# Fitting a minibinder to a RidA family protein

An arginine projects from a helix of the target, a RidA family protein from Cellvibrionales, with leucines and further positive side chains nearby. Our binder is a 64-residue helical minibinder. Every structure here is computed, and every effect on binding is a judgment drawn from a predicted interface, not a measurement.

Target: MANREVLPEGWTVPKGYANGVVTGIGETVYLGGQVGWTSELIFECHDFIGQAEQTLRNIRDILEAAGMGPENMVRMTWYILSRDDYLENLRPLGKVYRTILGKHYPAMSVVQVVALMESEALLEIEVTAVRAQDDNE

Starting binder: VTPREIAEAIIEELREMDIANAAELWEVGYEILEERAVGPLGRLYQEAREIFEELMEEYAEEYA

Here is the predicted structure of the unmutated complex.
Amino acid sequence: MANREVLPEGWTVPKGYANGVVTGIGETVYLGGQVGWTSELIFECHDFIGQAEQTLRNIRDILEAAGMGPENMVRMTWYILSRDDYLENLRPLGKVYRTILGKHYPAMSVVQVVALMESEALLEIEVTAVRAQDDNE
Amino acid sequence: VTPREIAEAIIEELREMDIANAAELWEVGYEILEERAVGPLGRLYQEAREIFEELMEEYAEEYA
């Protein structure tokens, strides 16, 4: 049974996020917050979009290691340092998101914080994913 | 960034593209608008879409 988006009757249909996701029964992976560093913990990019791209690739790589894909994401939270950086870069952000994760938009929050624990980080993203148990016999 | 600035940027992007007819113009315009939809933007996205549609009604008249 696949995960499914839920929306109360009469509510405005969201674009680029879900208001709620109901999961099937299966394995859950809880990703720790990801920042825009490489697998060697090096920040190669120092701009918002460059770090967002690396962060999303890190998320995809962890999902793959768990035997999952972006379609299994059920929750995603962005912790960003600058609301303006996010809003002024929607076009390239959207392209990067779709390139790496595809058109899969889980239940999402985006919030500005005063600081991230990694001093070079401009954003941090936390994901939860669920893959329905496969009993294909 | 404001809803109007978002909508106007989409129209400017469309003007630089080789689009054959009004139906294609609307289709590509919505694709570009939706590419900006990442995260719970709420009223910002909703207002931008409304303004985009108003601008497109006028702009599409330039196509046969």
């Amino acid at each position: 049974m696949a995960n499914r988006e839920v929306l109360p009757e009469g509510w405005t249909v969201p674009k680029g996020y879900a208001n709620g996701v109901v999961t099937g029964i299966g394995e859950t992976v809880y990703l720790g917050g990801q920042v825009g560093w490489t697998s060697e913990l090096i920040f190669e990019c120092h701009d918002f979009i460059g770090q967002a791209e690396q962060t999303l690739r890190n998320i995809r790589d962890i999902l793959e290691a768990a035997g999952m894909g972006p379609e299994n994401m059920v929750r995603m939270t962005w912790y960003i340092l600058s609301r303006d950086d996010y809003l002024e870069n929607l076009r390239p952000l959207g392209k990067v998101y779709r390139t790496i994760l595809g058109k899969h938009y889980p239940a999402m929050s985006v919030v500005q914080v005063v600081a991230l624990m990694e001093s070079e980080a401009l954003l941090e993203i936390e994901v939860t994913a669920v893959r329905a148990q496969d009993d294909n016999e | 960034v404001t809803p109007r600035e978002i909508a106007e940027a989409i129209i400017e992007e469309l003007r630089e593209m080789d689009i054959a007819n009004a139906a294609e113009l609307w289709e590509v315009g919505y694709e570009i608008l939706e590419e900006r939809a990442v995260g719970p933007l709420g009223r910002l996205y909703q207002e931008a879409r409304e303004i985009f549609e108003e601008l497109m009604e006028e702009y599409a008249e330039e196509y046969a």

That arginine is target Arg91, which initially forms salt bridges with binder Glu13 and Glu35. The binder's loop between helices 2 and 3, residues 37 to 41, lies across the site. Each variant is made from the best design so far and compared with it.

## I6W/G39A/L44A

Does predicted binding go up, go down or stay flat after I6W/G39A/L44A? Far down, and the complex cannot be modelled reliably. In the starting binder, Ile6 in helix 1 grazes target Leu90, loop Gly39 makes a backbone hydrogen bond with target Gly16, and Leu44 in helix 3 rests on target Leu87. A methyl group may crowd the close backbone approach at 39, but any of the mutations could be responsible.

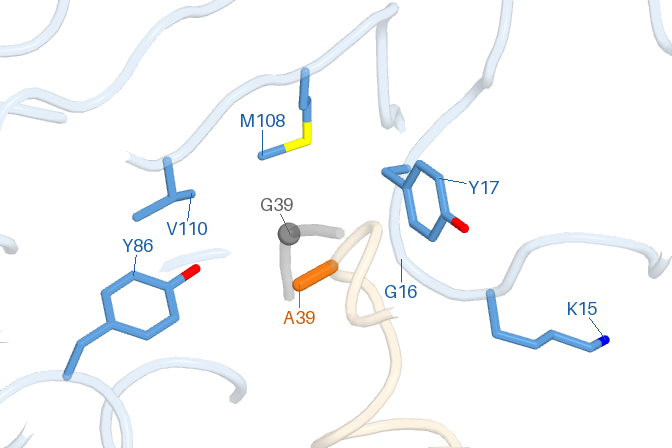
G39A laid onto the earlier pose near target Lys15, Gly16 and Tyr17, with the old side chain gray, the new one orange and target residues blue. Here and below, any dashes link polar atoms that lie close in one sampled model; the description keeps to bonds found in a majority of the models.

## E35Y/L44F/R49E

What is the expected effect of E35Y/L44F/R49E? Stronger binding, making this the best design so far. In binder helix 2, Tyr35 trades the salt bridge with target Arg91 for contact with Lys95 and Arg98. Phe44 keeps the leucine's contact with target Leu87. In helix 3, Arg49 had no steady partner, whereas Glu49 pairs with target Lys15. That charge match plausibly helps, though the mutations share the credit.

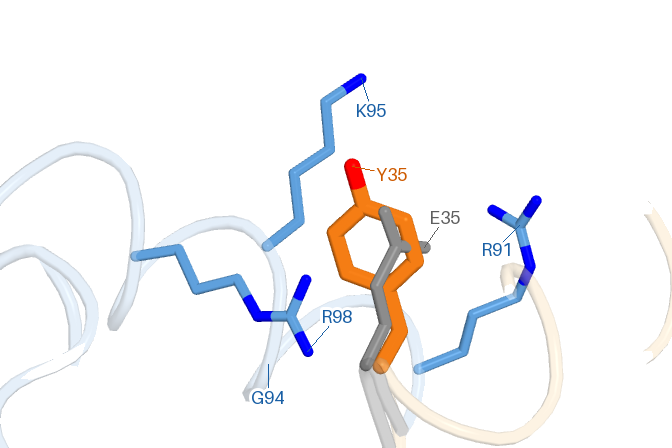
E35Y beside target Arg91, Gly94, Lys95 and Arg98.

## V38I

Would V38I change the predicted binding? Yes, it becomes much weaker. Like valine, the isoleucine in the binder's loop hydrogen-bonds through its backbone to target Tyr86 and touches Leu93, and it also reaches Gly94, Tyr97 and Tyr105. These added contacts do not explain the decline.

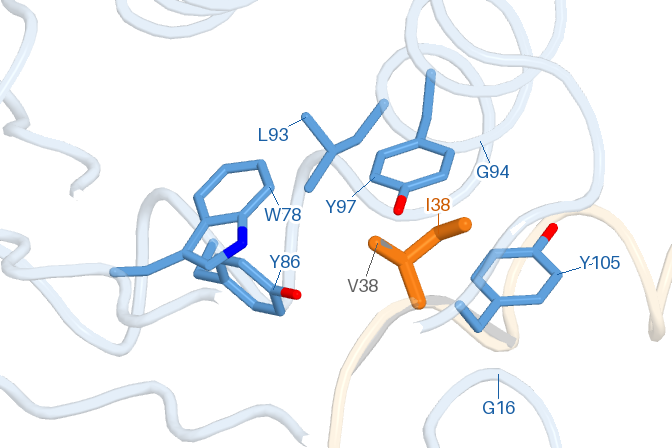
V38I among target Tyr86, Leu93, Gly94, Tyr97 and Tyr105.

## I32E/R36D/A37R

If we introduce I32E/R36D/A37R, should we expect an improvement? No, a decline. In binder helix 2, Glu32 only brushes target Arg91, which Ile32 lay against. Asp36 replaces a like-charge encounter with a salt bridge to Arg91, but gives up target Leu90. Arg37 touches target Lys15 as alanine did, now bringing a positive charge. Binder Phe44 also leaves target Leu87, so lost nonpolar contact may outweigh the new pairing.

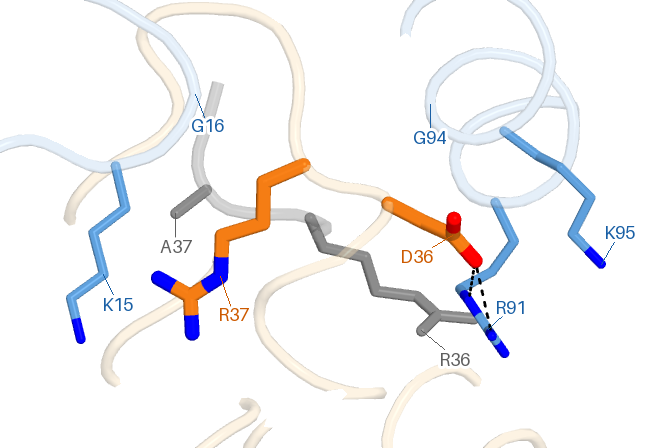
R36D and A37R near target Lys15, Arg91 and Lys95, with the old binder laid onto the new pose.

## Y35P/F44E/Y45P

Is the binder predicted to be worse after Y35P/F44E/Y45P? Yes, far worse, with no dependable placement on the target. Binder Tyr35 had met target Lys95 and Arg98, Phe44 had met Leu87, and Tyr45 had met Lys15. Prolines probably disturb helices 2 and 3, and glutamate is a poor partner for leucine.

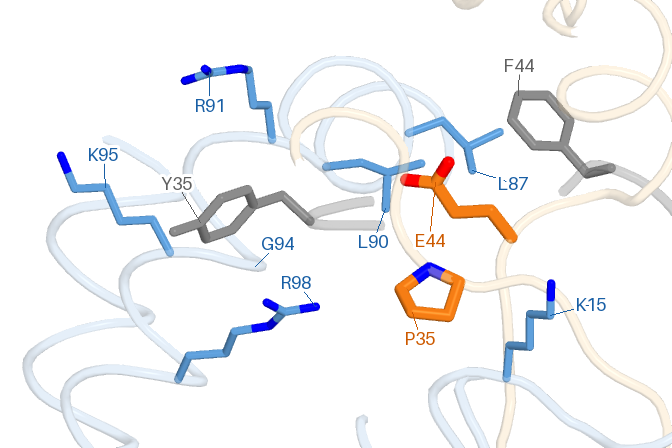
Y35P and F44E laid onto the earlier pose near target Leu87, Lys95 and Arg98.

## Y35R/G39H/P40E

Up, down or flat: where does Y35R/G39H/P40E take predicted binding? Sharply down, leaving the pose uncertain. Binder Arg35 would face positive target Lys95 and Arg98, and His39 adds bulk where glycine bonded to target Gly16. Glu40 puts a charge where the loop's proline nestled against target Tyr17, Met108, Ser109 and Val110. Each is a plausible cause.

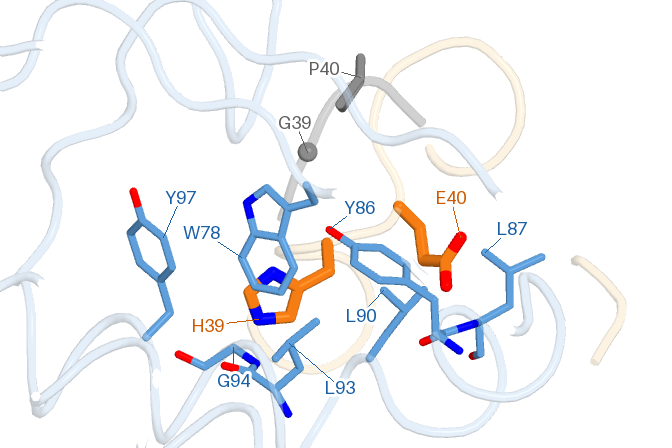
P40E and G39H laid onto the earlier pose, with target Trp78, Tyr86, Leu90 and Tyr97.

## R36V

In short, what should R36V do to binding? It is expected to weaken it. Binder Val36 retains target Leu90 but no longer reaches Arg91. Removing the like charge is apparently not enough, perhaps because arginine's long chain also supplied useful contact.

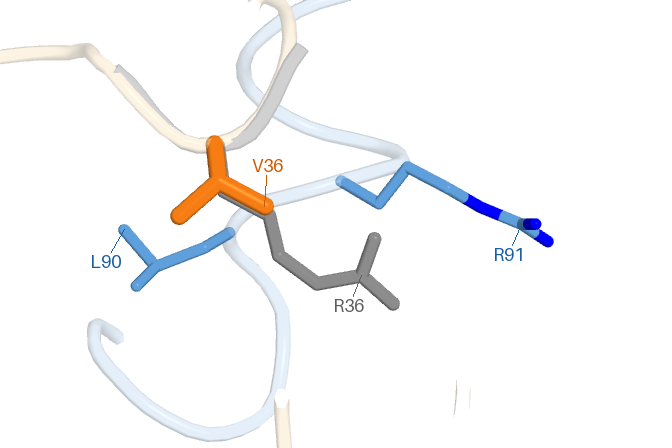
R36V beside target Leu90 and Arg91.

## E49W

Would E49W leave the binder holding the target any differently? Yes, more weakly in the prediction. Binder Trp49 lies against target Lys15 but cannot form glutamate's salt bridge. In this design, the lysine seems better served by an opposite charge than by a ring.

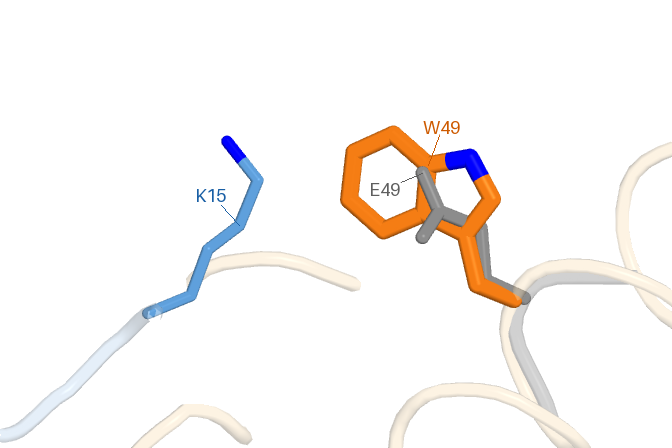
E49W beside target Lys15.

## E34R/Y35F/V38Q

Should we expect E34R/Y35F/V38Q to improve the binder? No, expect a steep decline, with no trustworthy complex. Binder Glu34, in helix 2, had a backbone hydrogen bond to target Arg98, and arginine there brings like charges together. Phe35 drops tyrosine's hydroxyl, while Gln38 puts a polar group where valine met target Leu93. Their effects cannot be separated.

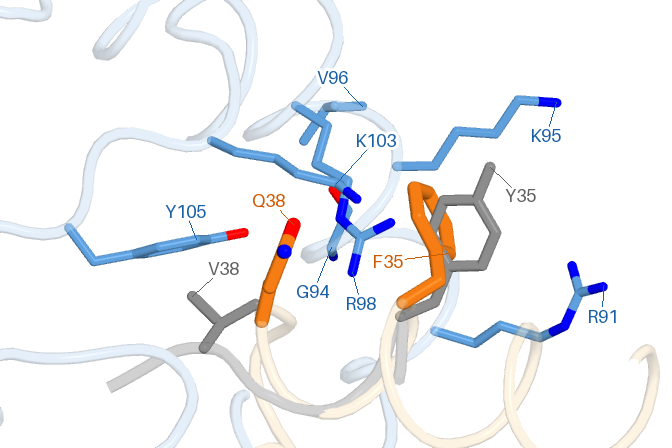
V38Q and Y35F laid onto the earlier pose, with target Gly94, Lys95, Arg98 and Tyr105.

## Y35Q/R36W/A37Y

Does Y35Q/R36W/A37Y make a worse binder? No, it is predicted to bind about the same, and is not carried forward. Binder Gln35 leaves target Lys95 but hydrogen-bonds to Arg91 and, through the backbone, to Arg98. Trp36 covers target Leu90 and Arg91 without a positive charge, and Tyr37 keeps the contact with Lys15. Binder Val1 loses target Leu87 and Glu88, so gains and losses may cancel.

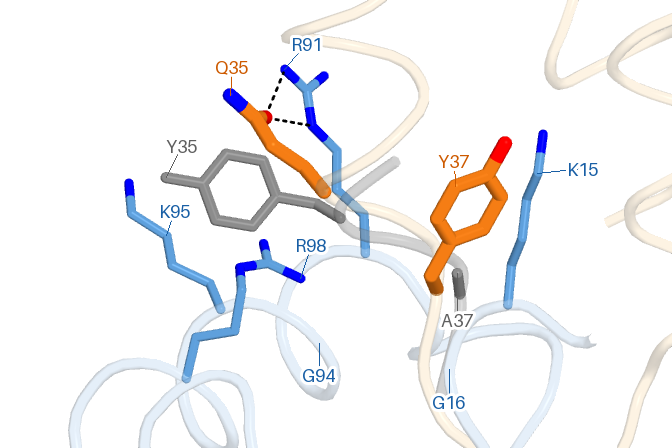
Y35Q and A37Y near target Lys15, Arg91 and Arg98.

## Y35H

Does computed binding rise, fall or hold with Y35H? It falls a long way, and no reliable pose emerges. Histidine may cover target Lys95 and Arg98 less well than binder Tyr35 does, but the old contacts hardly explain so large an effect.

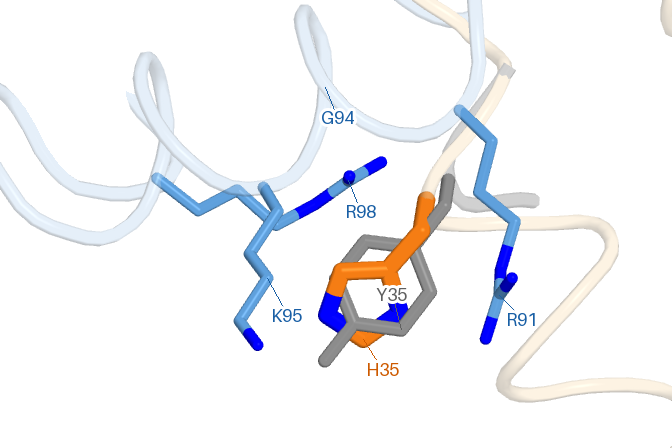
Y35H near target Arg91, Gly94, Lys95 and Arg98.

## R36Y

What effect is expected from R36Y? Enhanced binding, and this becomes the best design so far. Binder Tyr36 keeps both target Leu90 and Arg91 while removing the like charge. Compared with valine, the ring seems to offer reach as well as neutrality. Binder Glu34 also gains salt bridges with target Arg98 and Lys103, and Leu41 meets target Tyr86.

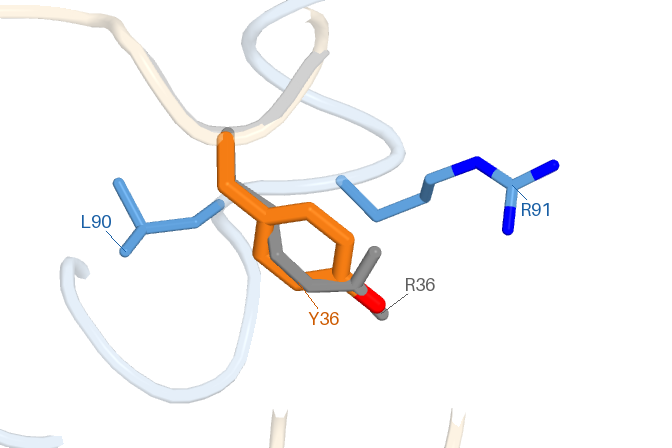
R36Y beside target Leu90 and Arg91.

## R4E

Would R4E alter predicted binding? Essentially no, and Arg4 stays. Neither side chain at this position in binder helix 1 has a steady target contact. Binder Glu34 loses its backbone hydrogen bond to target Arg98, with little apparent cost.

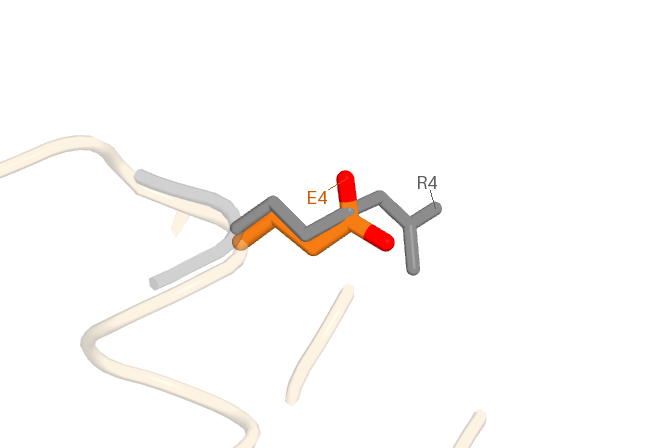
R4E, with no target residue close enough to be drawn.

## A37L

If we make A37L, should the binder improve? No, a decline is expected. Leucine touches target Lys15 as alanine does, but binder Leu41 loses target Leu90, Tyr45 loses Lys15, and Glu34 loses its backbone bond to Arg98. The larger side chain may shift how the loop sits.

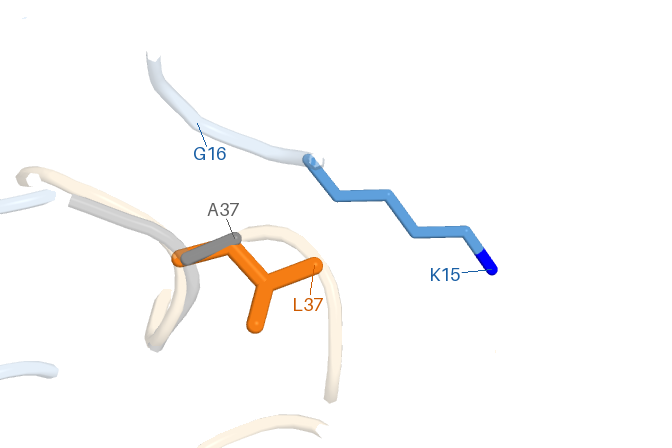
A37L beside target Lys15 and Gly16.

## Y36W/A37Y/P40Y

Is predicted binding worse after Y36W/A37Y/P40Y? Yes, much worse, and the binder has no convincing placement. Its Tyr36 had covered target Leu90 and Arg91, and Ala37 had touched Lys15. Trp36 and Tyr37 were tolerated together earlier, in a different setting, so suspicion falls on Tyr40, which may be too large for proline's place against target Tyr17, Met108 and Val110.

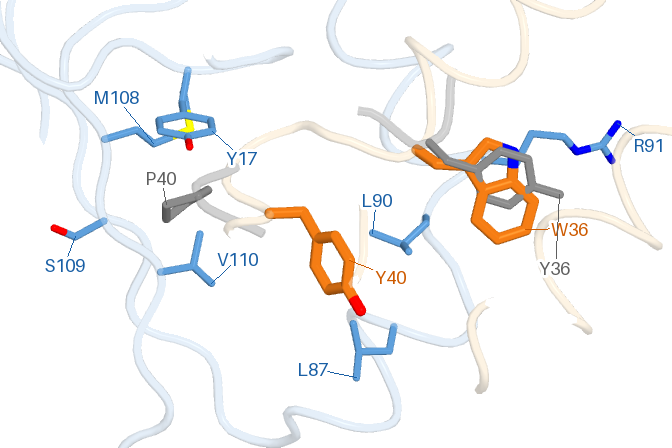
P40Y and Y36W laid onto the earlier pose near target Tyr17, Leu90, Arg91 and Met108.

## I6F/Y36L/P40S

Which way does I6F/Y36L/P40S move predicted binding? Far down, again without a credible pose. Binder Phe6 enlarges a residue that only skimmed target Leu90, and Leu36 removes the ring beside Arg91. Ser40 gives up proline's rigidity and nonpolar surface against target Tyr17 and Met108. Losing proline is a likely contributor, though not an isolated one.

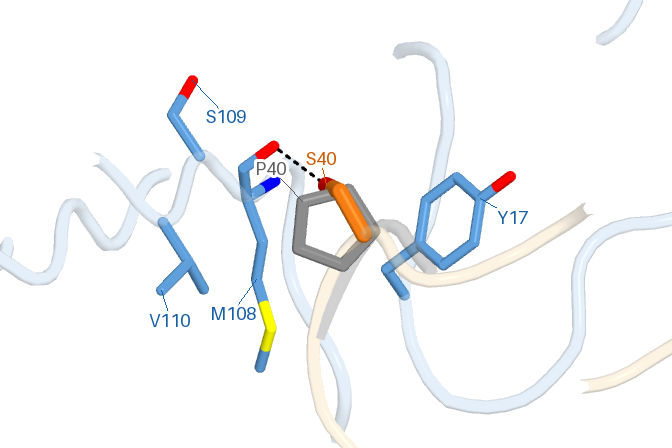
P40S laid onto the earlier pose near target Tyr17, Met108, Ser109 and Val110.

## Y35E/V38I/F44L

Briefly, what is Y35E/V38I/F44L expected to do? Strengthen binding, so it becomes the best design so far. Binder Tyr35 had come to lie along target Arg91, Gly94, Lys95 and Arg98; Glu35 restores the salt bridge to Arg91 and still touches Lys95. Ile38 keeps the backbone bond to target Tyr86 and extends from Leu93 to Leu90, Gly94, Tyr97 and Tyr105. Leu44 only grazes target Leu87 and Leu90, which phenylalanine pressed against, and binder Glu49 loses its bridge to Lys15.

V38I alone was strongly unfavorable earlier, so its effect appears to depend on its neighbors. Smaller residues at 35 and 44, or the tyrosine now at 36, may let it settle.

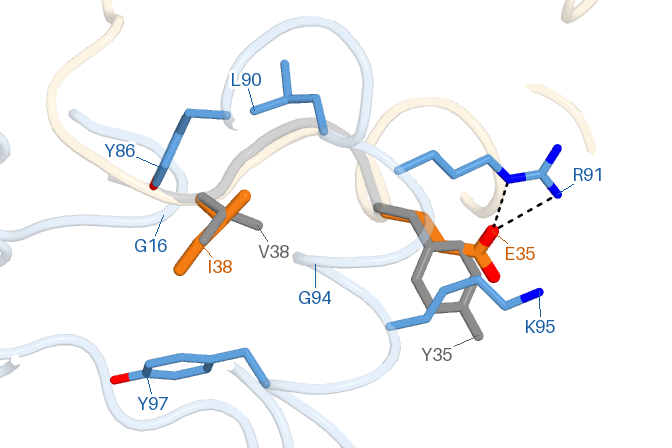
V38I and Y35E among target Tyr86, Leu90, Arg91, Lys95 and Tyr97.

## E13K/I38L/L41W

Would E13K/I38L/L41W make any difference to modelled binding? Yes, it becomes far weaker. In binder helix 1, Lys13 turns a salt bridge with target Arg91 into a like-charge encounter. Leu38 gains target Trp78 but loses Leu90, while Trp41 keeps Leu90 and loses Tyr86 and Leu87. Both repulsion and a poorer loop fit could contribute.

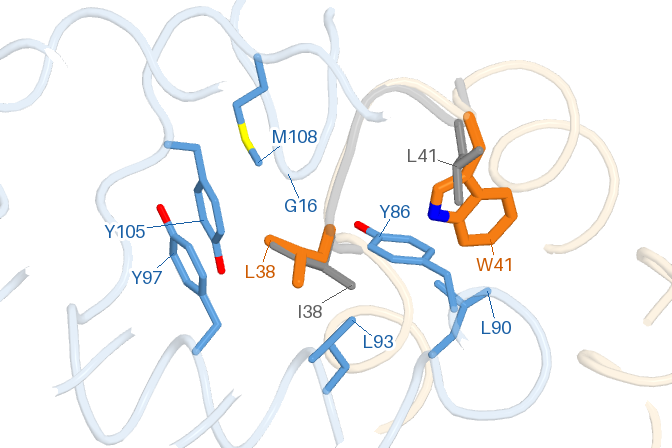
I38L and L41W among target Tyr86, Leu90, Leu93, Tyr97 and Tyr105.

## E34D

Should we expect a gain from E34D? No, no meaningful change is expected, and Glu34 stays. The binder's shorter aspartate keeps the backbone hydrogen bond to target Arg98 but loses the salt bridge, which suggests that this bridge adds little.

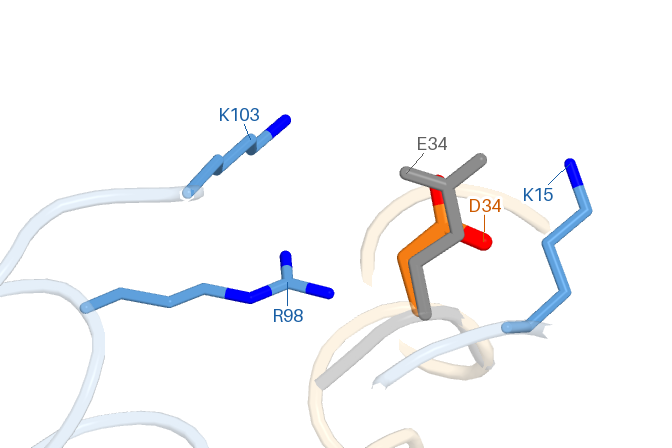
E34D near target Lys15, Arg98 and Lys103.

## What this target wants

The best design overall comes from the Y35E/V38I/F44L variant. It has a confidently modelled interface and is predicted to bind far better than the start. Since positions 35 and 44 have reverted, its net mutations are R36Y/V38I/R49E.

Final binder: VTPREIAEAIIEELREMDIANAAELWEVGYEILEEYAIGPLGRLYQEAEEIFEELMEEYAEEYA

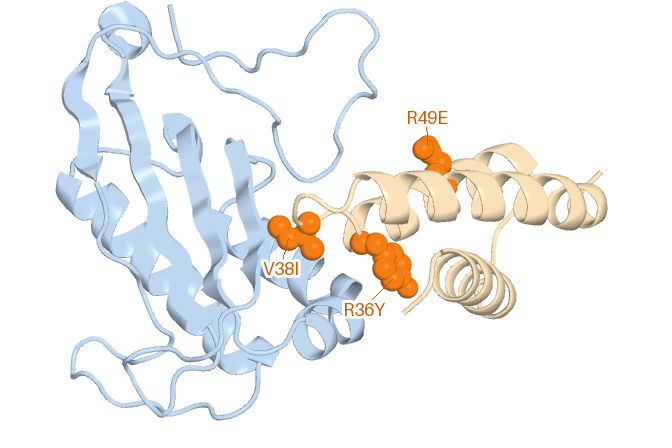
The final complex, with the target pale blue, the binder pale orange and side chains that differ from the start as orange spheres.

The predictions favor a compact, largely nonpolar binder loop. Ala37 sits by target Lys15, Gly39 bonds to Gly16, Pro40 fits against Tyr17 and residues 108 to 110, and Leu41 meets Tyr86, Leu87 and Leu90. Every variant replacing Gly39 or Pro40 loses its pose, although each carries other mutations too. Position 38 suits a branched nonpolar residue facing target Leu93 and Tyr97, with isoleucine favored only in the right surroundings.

Around target Arg91, the predictions favor tyrosine at binder position 36, the clearest single-mutation gain, with glutamates at 13 and 35. Either acidic residue serves at 34, near target Arg98. Glutamate beats tryptophan at 49, though its salt bridge is absent from the final model.

They argue against positive charges facing the target's arginines and lysines, prolines within the binder's helices, histidine at 35, valine at 36 and leucine at 37. Extra contacts alone do not guarantee better predicted binding, so each side chain is best judged together with its neighbors.